A nanobody against an HxlR-type helix-turn-helix protein

A serine near the end of a helix marks the middle of the site we are looking at, offering its backbone for hydrogen bonds while neighbouring side chains settle around it. It belongs to our target, an HTH hxlR-type domain-containing protein from Bacteroidota. Nothing here comes from an experiment: the structures and the effects on binding are all computed predictions.

Here is the target: MRHTYHDIECCAAKVALDQISGKWKPIIIFHLSAGPRRFSELWREIPRVSKKVMLEQLRQLEAATLVERTVHNGFPPEVTYHLSGKGQQLAPILQQLEQWALTHIEGVVQIS

And here is the starting nanobody: EVQLVESGGGLVQAGGSLRLSCVASGITVSTNQVAWYRQPPGNERDWVATIFFTILGYADSVKGRFTVSRDNAKNTLYLQMNSLEPEDTATYYCWDPANKIWGQGTLVTVSS

Structure prediction before any mutation:
């Protein structure tokens, strides 16, 4: 095989899972499904994640166009993280994955 | 194309109740995240409540007093506000995060 193989190796499900891979991205999406959050509010809701890691995860979710920031005018300016339209379409799929895990995998605890 | 129209604001005495409505067009409230915000006089807009599928979110300041709901047949959101306090005085808005559209707002004044 002499040519590079780069257009037919990926299944669409794997591509989707890569967008949300890692420990924190599904958790962040779950919290933002309950409403918009300032960074400090989101960080308080997800204990054990460092500020640096949280910022990195949010940046990657923004790059994937799953999460957006909106700057609300005023002093001081308020920045709110929220699901994009694309993120809102993905969120119920993640909820179905959670329900599958709760049903089929022993020892899974629902995050709430 | 997306429009959000709030109604139901008015003057009410402390301890009283009001129900706000938000009629949406151009989006479907059963599948899109919509948030209630409020802007007290001279202040910034603050998040109040969110509804997304079966997930409800509330700001700490209104939890237990306010209830968000929707009527999918009328494509309308509701905000039931009970035990109103003078600090709840504000213009109340609906917000569509995915499209970044605000309604025109409805004024709620809570007198002592």
């Amino acid at each position: 095989m002499r040519h590079t193989y780069h257009d037919i190796e990926c299944c669409a499900a794997k591509v989707a899972l890569d967008q949300i891979s890692g420990k924190w991205k599904p958790i962040i999406i779950f919290h933002l499904s309950a409403g918009p959050r300032r960074f400090s509010e989101l960080w308080r809701e997800i204990p054990r994640v460092s500020k640096k890691v949280m910022l990195e995860q949010l940046r990657q979710l923004e790059a994937a166009t799953l999460v957006e920031r909106t700057v609300h005018n005023g002093f001081p300016p308020e920045v709110t993280y929220h699901l994009s339209g694309k993120g809102q379409q993905l969120a119920p799929i993640l909820q179905q994955l959670e329900q599958w895990a709760l049903t089929h995998i022993e020892g899974v605890v629902q995050i709430s | 194309e997306v429009q959000l129209v709030e109604s139901g604001g008015g003057l009410v005495q402390a301890g009283g109740s009001l129900r706000l409505s938000c009629v949406a067009s151009g989006i479907t409230v059963s599948t899109n995240q919509v948030a209630w915000y409020r802007q007290p006089p001279g202040n910034e807009r603050d998040w109040v409540a969110t509804i997304f599928f079966t997930i409800l979110g509330y700001a700490d300041s209104v939890k237990g007093r306010f209830t968000v709901s929707r009527d999918n047949a009328k494509n309308t959101l509701y905000l039931q506000m009970n035990s109103l306090e003078p600090e709840d005085t504000a213009t109340y808005y609906c917000w569509d995060p995915a499209n970044k559209i605000w309604g025109q707002g409805t004024l709620v004044t809570v007198s002592s």

We number residues sequentially along each chain, without an antibody scheme. At the start, the binder's Gln33, in CDR1, hydrogen-bonds to the backbone of target Leu32 and of our serine, Ser33. CDR2 lies across that region and a second target helix, which carries Gln88, Ala91 and Pro92. The binder's framework Trp47 rests on target Pro36, and CDR3 meets a target strand at His82. Every substitution is in the binder, and each mutant is built on, and compared with, the best design so far, which we call the current lead.

Swapping in histidine in place of Gln33 is predicted to leave the nanobody a far weaker binder. The glutamine bonds to the backbone of target Leu32 and Ser33, while its own backbone bonds to target Gln88. With histidine, no reliable binding arrangement emerges. A rigid ring probably cannot reproduce the reach and geometry of the flexible amide.

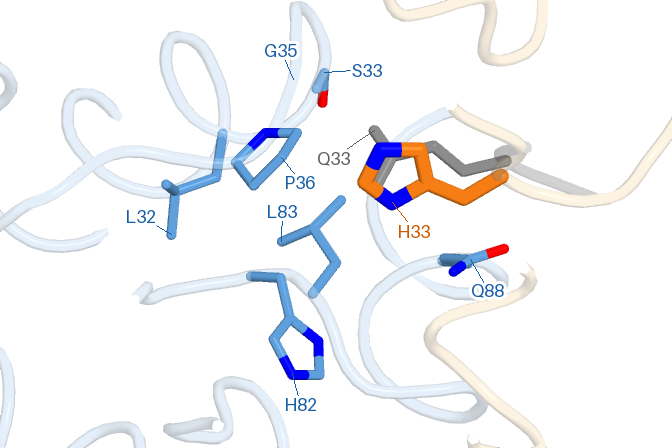
Histidine (orange) in place of Gln33 (gray), overlaid on the lead's pose, with target residues in blue, including Leu32, Ser33 and Gln88. Dashes in these pictures mark polar contacts in a single prediction; the text counts only contacts that most of the models share.

Swap in leucine in place of Phe52, in CDR2, and the nanobody ends up with far weaker predicted binding. The phenylalanine spans the two target helices, touching Ser33, Gln88 and Ala91, whereas the mutant cannot be placed with confidence. Leucine is hydrophobic too, so the size and flat shape of the ring seem to matter.

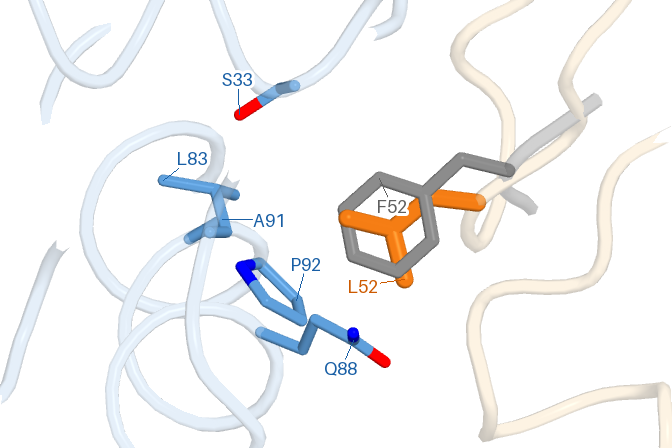
Leucine in place of Phe52, with target Ser33, Leu83, Gln88, Ala91 and Pro92.

The mutant with serine in place of Phe52 and arginine in place of Ile55 shows sharply reduced binding in the prediction. In the lead, Ile55 lies against target Ser33 and Ala34, extending the patch that Phe52 covers. Both nonpolar CDR2 side chains become polar here, and no convincing complex forms. We cannot separate their effects.

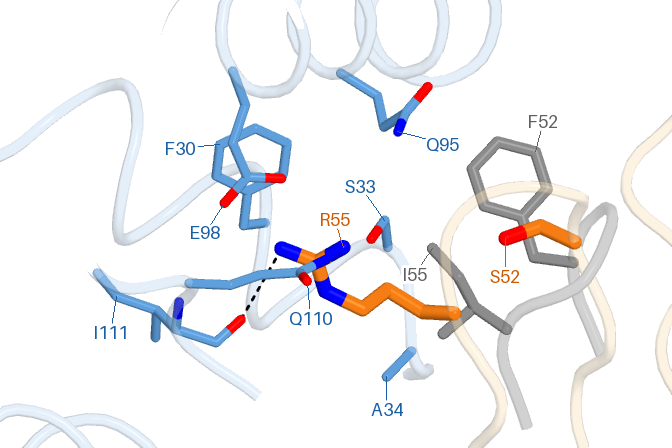
Serine in place of Phe52 and arginine in place of Ile55, with target residues including Phe30, Ser33, Ala34 and Gln95.

With valine in place of Thr50 and glycine in place of Phe52, the nanobody is expected to lose much of its affinity. Thr50, also in CDR2, sits against target Ala34 and Gly35, where the helix gives way to a loop. The mutant has no dependable placement. Valine roughly preserves threonine's shape while glycine removes an entire ring, so the ring is the likelier cause, though this pair cannot prove it.

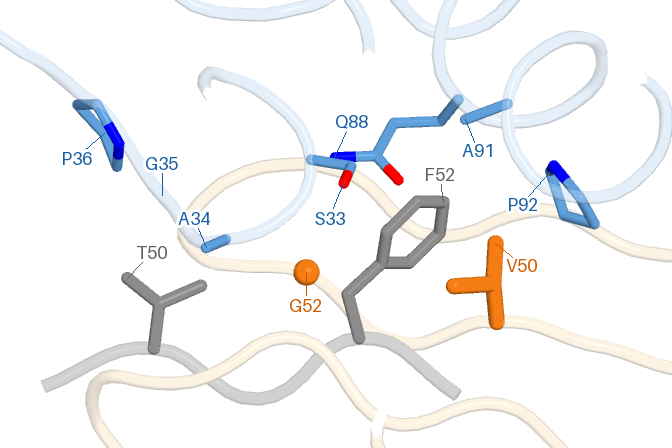
Valine in place of Thr50 and glycine in place of Phe52, with target residues including Ala34, Gly35, Gln88 and Ala91.

The form with tyrosine in place of Phe52 is modelled to grip the target far less tightly. We keep the ring and add only a hydroxyl, yet the fit against target Ser33, Gln88 and Ala91 gives way to an uncertain pose. Perhaps the hydroxyl has no room, or would be buried without a partner.

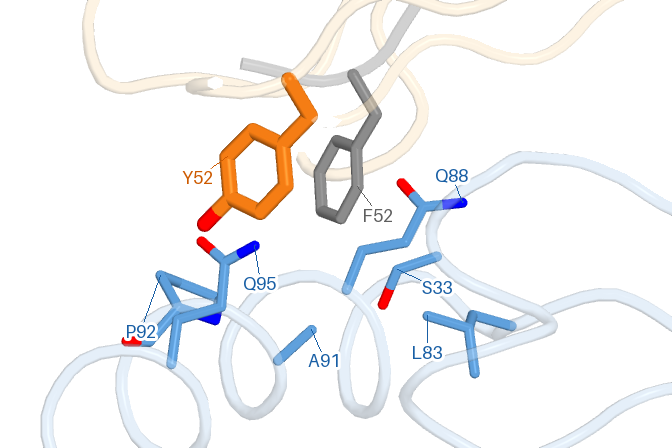
Tyrosine in place of Phe52, with target residues including Ser33, Leu83, Gln88 and Ala91.

Putting valine in place of Phe52 and glutamate in place of Lys100 leaves a much weaker binder, by prediction. Lys100, in CDR3, only grazes target Glu68, Arg69 and Thr70, and the mutant gives us no trustworthy contacts to compare. Valine probably underfills the ring's space, and a negative charge near target Glu68 could add repulsion.

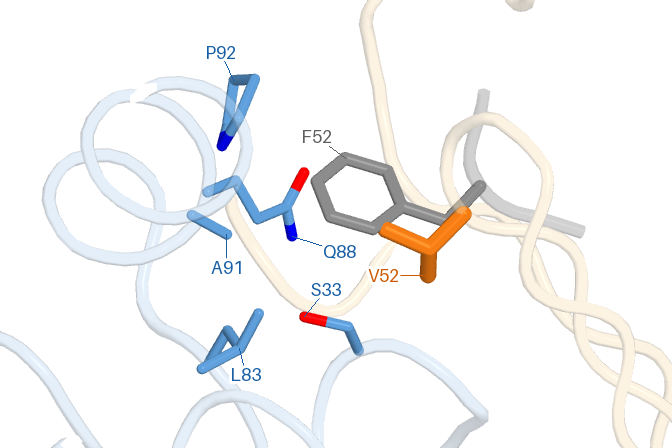
Valine in place of Phe52, overlaid on the lead's pose, with target residues including Ser33, Gln88 and Ala91.

Swap in isoleucine in place of Phe53 and the nanobody ends up with about the same predicted binding as the current lead. Either side chain at this CDR2 position rests on target Pro92, which suggests that this nonpolar contact does not require a ring. The substitution is not carried forward.

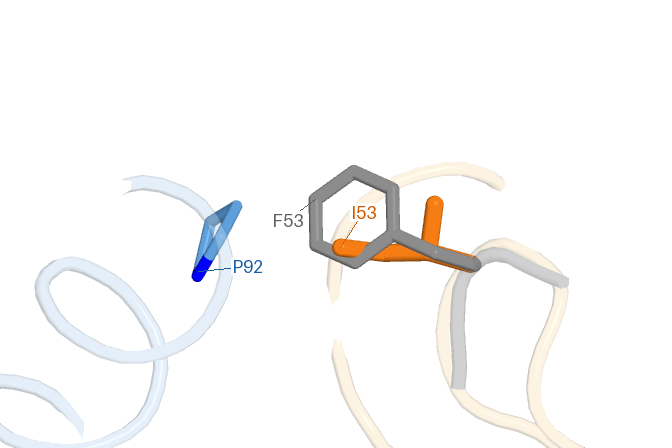
Isoleucine in place of Phe53, with target Pro92.

The mutant with tyrosine in place of Gln33 and leucine in place of Thr50 shows greatly reduced computed binding. It gives up the amide that bonds to the backbone of target Leu32 and Ser33, adds bulk beside target Ala34 and Gly35, and finds no clear seat. Either larger side chain could hold the binder away from that backbone.

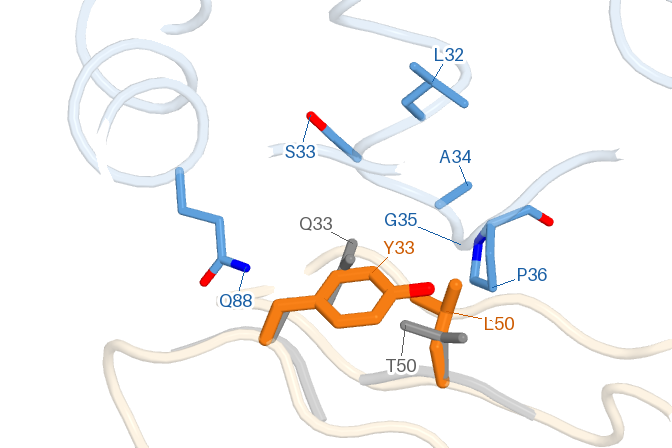
Tyrosine in place of Gln33 and leucine in place of Thr50, overlaid on the lead's pose, with target Leu32 through Pro36 and Gln88.

With lysine in place of Thr50, the nanobody is predicted to lose a great deal of affinity. Threonine fits closely against target Ala34 and Gly35, while the lysine mutant has no well-defined complex. A long, charged side chain is plausibly hard both to accommodate and to keep hydrated there.

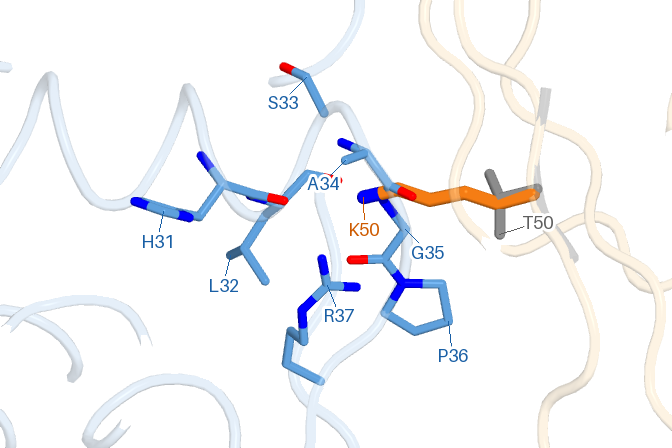
Lysine in place of Thr50, overlaid on the lead's pose, with target His31 through Arg37.

The form with asparagine in place of Phe52 and arginine in place of Leu56 has a far looser predicted grip. Leu56, in CDR2, merely brushes target Ala34, whereas Phe52 is seated between the helices. The mutant's position is unresolved. Losing the ring could be explanation enough, so we learn little about the arginine.

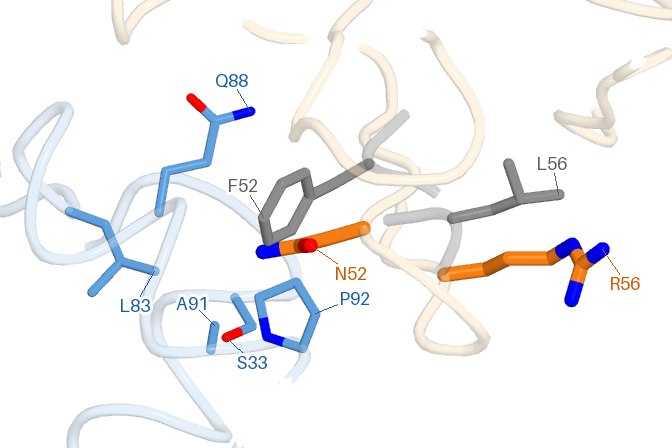
Asparagine in place of Phe52 and arginine in place of Leu56, with target residues including Ser33, Gln88 and Ala91.

Introducing tyrosine in place of Phe52 and leucine in place of Ile55 is expected to leave a far weaker binder. Both changes look conservative, but both alter side chains that touch target Ser33, and no credible pose remains. Tyrosine does comparable damage alone, which masks whatever leucine does.

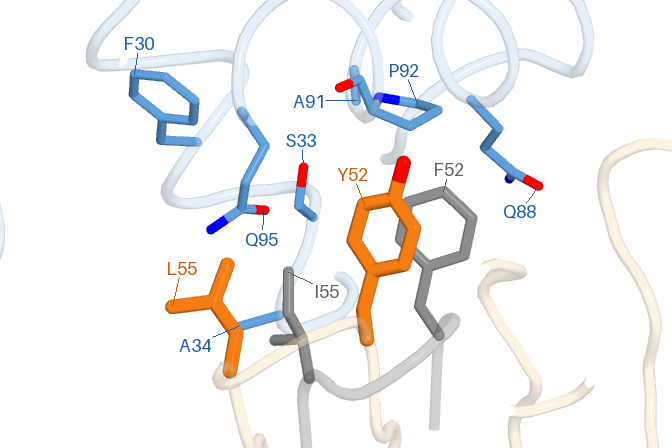
Tyrosine in place of Phe52 and leucine in place of Ile55, with target residues including Ser33, Ala34, Gln88 and Ala91.

Swap in asparagine in place of Thr31 and phenylalanine in place of Ile55, and we end up with a stronger predicted binder. Phe55 keeps the contacts with target Ser33 and Ala34 and reaches on to target Phe30 and Gln95. In CDR1, Thr31 only skims target Gln88, and Asn31 makes no lasting contact.

The rest of the interface adjusts. The binder's Thr54 gains a hydrogen bond to target Gln95, and its Trp47 now meets target Gly35. Meanwhile its Phe52 slips off target Ala91, and its Trp95 and Pro97 ease away from target His82. The larger ring at 55 is the natural explanation for the gain, but the substitutions arrive together. Both go forward in the new lead.

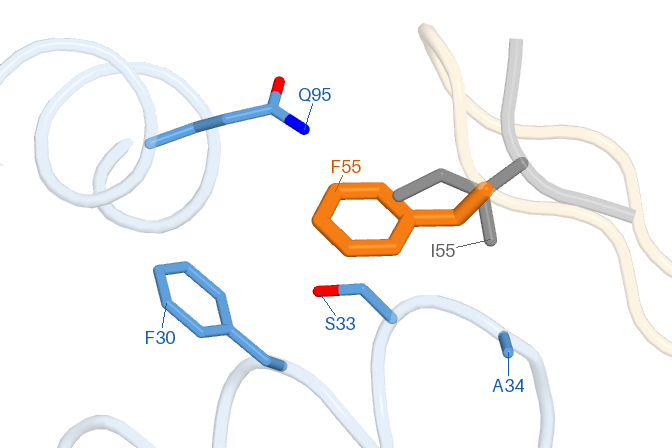
Phenylalanine in place of Ile55, with target Phe30, Ser33, Ala34 and Gln95.

The mutant with leucine in place of Thr50 and serine in place of Thr54 shows much poorer modelled binding. In the lead, Thr50 touches target Ala34 and Gly35, and Thr54 bonds to target Gln95; the mutant cannot be positioned reliably. Since serine keeps a hydroxyl, crowding by leucine seems the likelier problem, although neither change is tested alone.

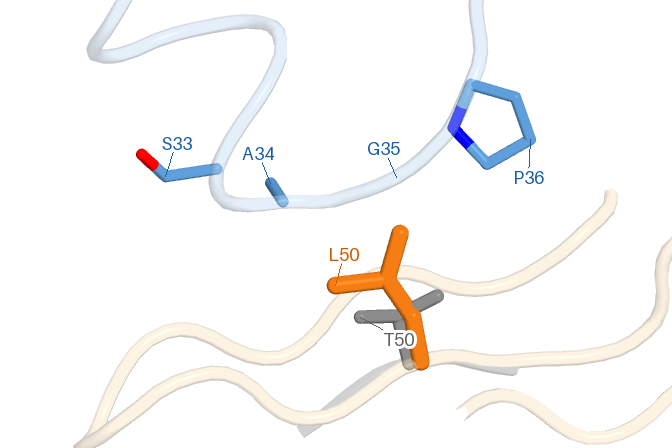
Leucine in place of Thr50, overlaid on the lead's pose, with target Ser33, Ala34, Gly35 and Pro36.

With histidine in place of Gln33 and isoleucine in place of Phe53, the computed affinity falls steeply. The pose becomes too uncertain to show either the bonds to the backbone of target Leu32 and Ser33 or the contact with target Pro92. In the starting design, this isoleucine is neutral and this histidine very costly, so suspicion falls on histidine.

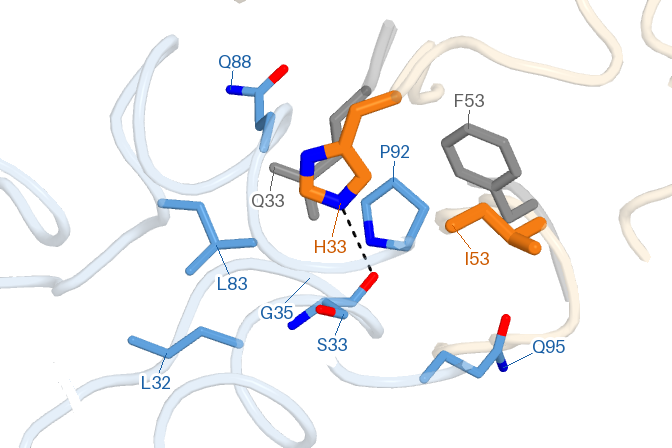
Histidine in place of Gln33 and isoleucine in place of Phe53, with target residues including Leu32, Ser33, Gln88 and Pro92.

The form with leucine in place of Phe53 and isoleucine in place of Phe55 is predicted to grip less tightly. Leu53 still rests on target Pro92, but Ile55 reaches only target Ser33 and Ala34, giving up Phe30 and Gln95. The binder's Thr54 loses its hydrogen bond, and its Glu44 comes near the like charge of target Glu78. Binder Phe52 and Trp95 regain target Ala91 and His82, respectively, apparently without making up the difference. Much of this reverses the earlier adjustment, which supports a role for the ring at 55.

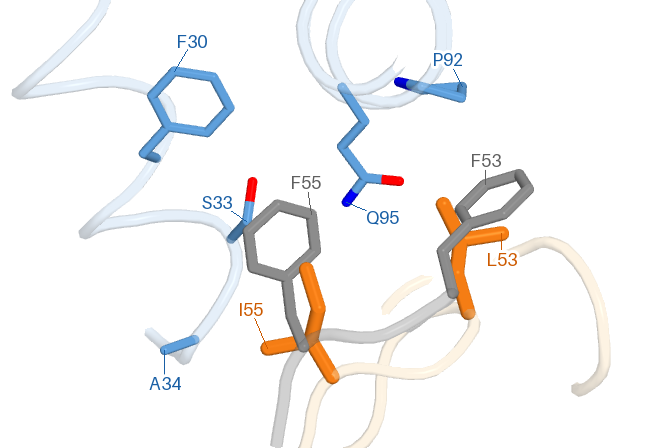
Leucine in place of Phe53 and isoleucine in place of Phe55, with target Phe30, Ser33, Ala34, Pro92 and Gln95.

Swapping in leucine in place of Phe55 leaves the nanobody far weaker in predicted binding. The ring that covers target Phe30, Ser33, Ala34 and Gln95 is gone, and no secure pose is found. This single change argues that a broad aromatic surface suits the position. The contacts do not explain why designs with isoleucine here keep a clear pose.

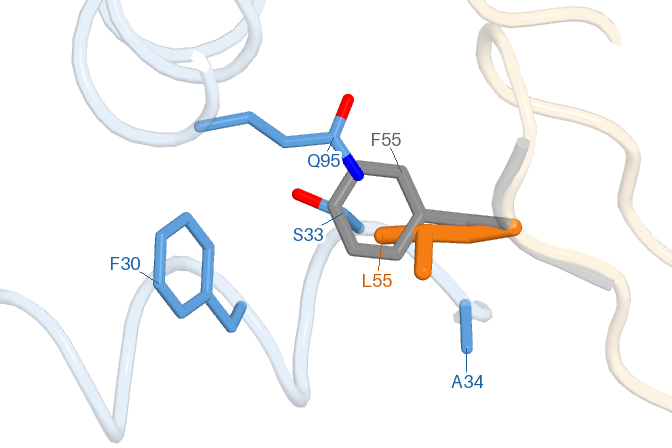
Leucine in place of Phe55, overlaid on the lead's pose, with target Phe30, Ser33, Ala34 and Gln95.

Put glutamate in place of Phe52 and lysine in place of Pro97, and the nanobody ends up a far weaker binder, as modelled. In the lead, Phe52 lies against target Ser33 and Gln88, while Pro97, in CDR3, only just reaches target His82 and Gln88. The mutant yields no convincing arrangement. Burying a charge in the ring's space is probably costly, and the lysine's share is unknown.

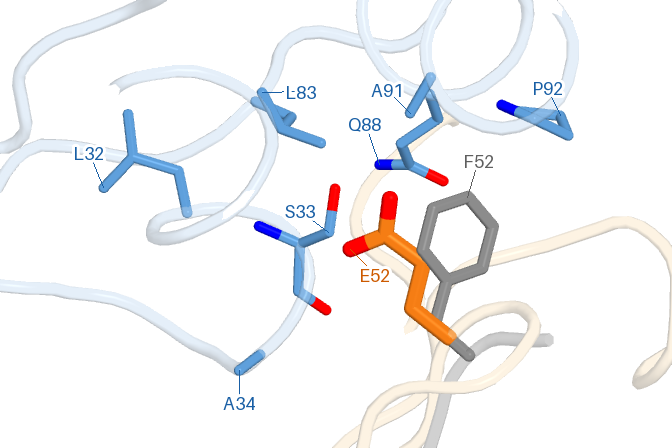
Glutamate in place of Phe52, overlaid on the lead's pose, with target residues including Ser33, Leu83, Gln88 and Ala91.

The mutant with phenylalanine in place of Pro97 shows improved predicted binding. Where proline makes only glancing contact, phenylalanine settles against target Pro36 and His82. Proline and histidine rings both make good partners for an aromatic side chain, so we are probably filling an underused space between the target's loop and strand. This substitution earns the credit by itself and joins the current lead.

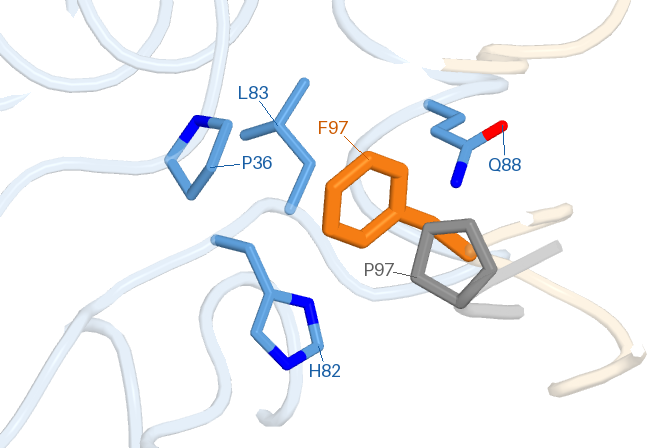
Phenylalanine in place of Pro97, with target Pro36, His82, Leu83 and Gln88.

With glutamate in place of Ser30 and leucine in place of Phe53, the nanobody is expected to gain affinity. Phe53 touches only target Pro92, whereas Leu53 nestles against target Ala91, Pro92 and Gln95, and the binder's Phe52 recovers its contact with Ala91. Leucine may fit this helix better when the binder also has Phe55, since alongside Ile55 it reaches only Pro92. Neither side chain at binder position 30, in CDR1, holds a contact, though an indirect effect remains possible. Both substitutions are kept.

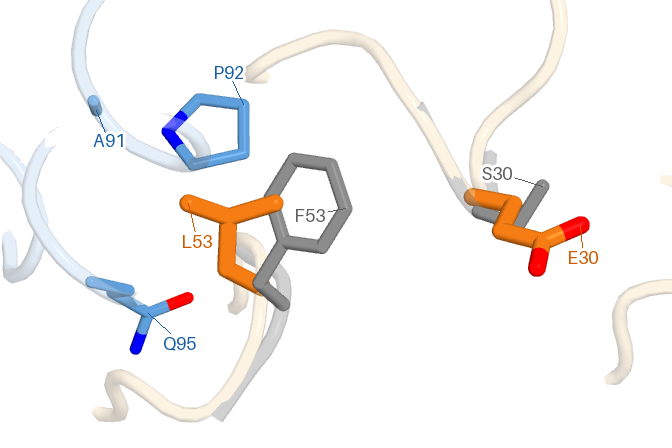
Glutamate in place of Ser30 and leucine in place of Phe53, with target Ala91, Pro92 and Gln95.

That mutant is our best design overall: EVQLVESGGGLVQAGGSLRLSCVASGITVENNQVAWYRQPPGNERDWVATIFLTFLGYADSVKGRFTVSRDNAKNTLYLQMNSLEPEDTATYYCWDFANKIWGQGTLVTVSS

It differs from the start by Glu30, Asn31, Leu53, Phe55 and Phe97. It is predicted to bind far better than the starting nanobody, with moderate confidence in the modelled interface.

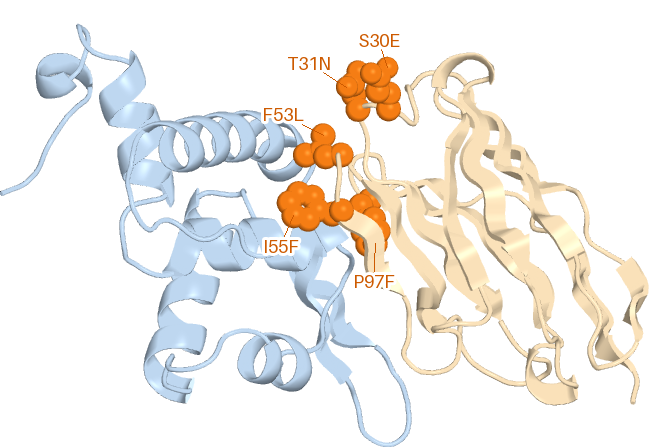
The whole final complex, with the target pale blue, the binder pale orange and the side chains that differ from the start as orange spheres.

So what does this target want from a binder? At the centre, the predictions favor glutamine at binder position 33, bonding to the backbone of target Leu32 and Ser33, and phenylalanine at 52, seated among target Ser33, Leu83, Gln88 and Ala91. They favor keeping the compact threonine at 50, against target Ala34 and Gly35.

Around that centre, they favor phenylalanine at 55, reaching target Phe30 and Gln95, and at 97, against target Pro36 and His82. Position 53 accepts several hydrophobic side chains on target Pro92, with leucine in the best combination. The final model also has binder Trp47 on target Gly35 and Pro36, binder Thr54 bonded to target Gln95, a backbone hydrogen bond between binder Gly57 and target Ala34, and a salt bridge from binder Lys100 to target Glu68, although none of these is tested in isolation.

The predictions argue against a ring at 33, a long or charged side chain at 50, and an aliphatic one in exchange for the ring at 55. They also argue against every replacement tried at 52, where even leucine and tyrosine appear to be the wrong shape or chemistry for the space.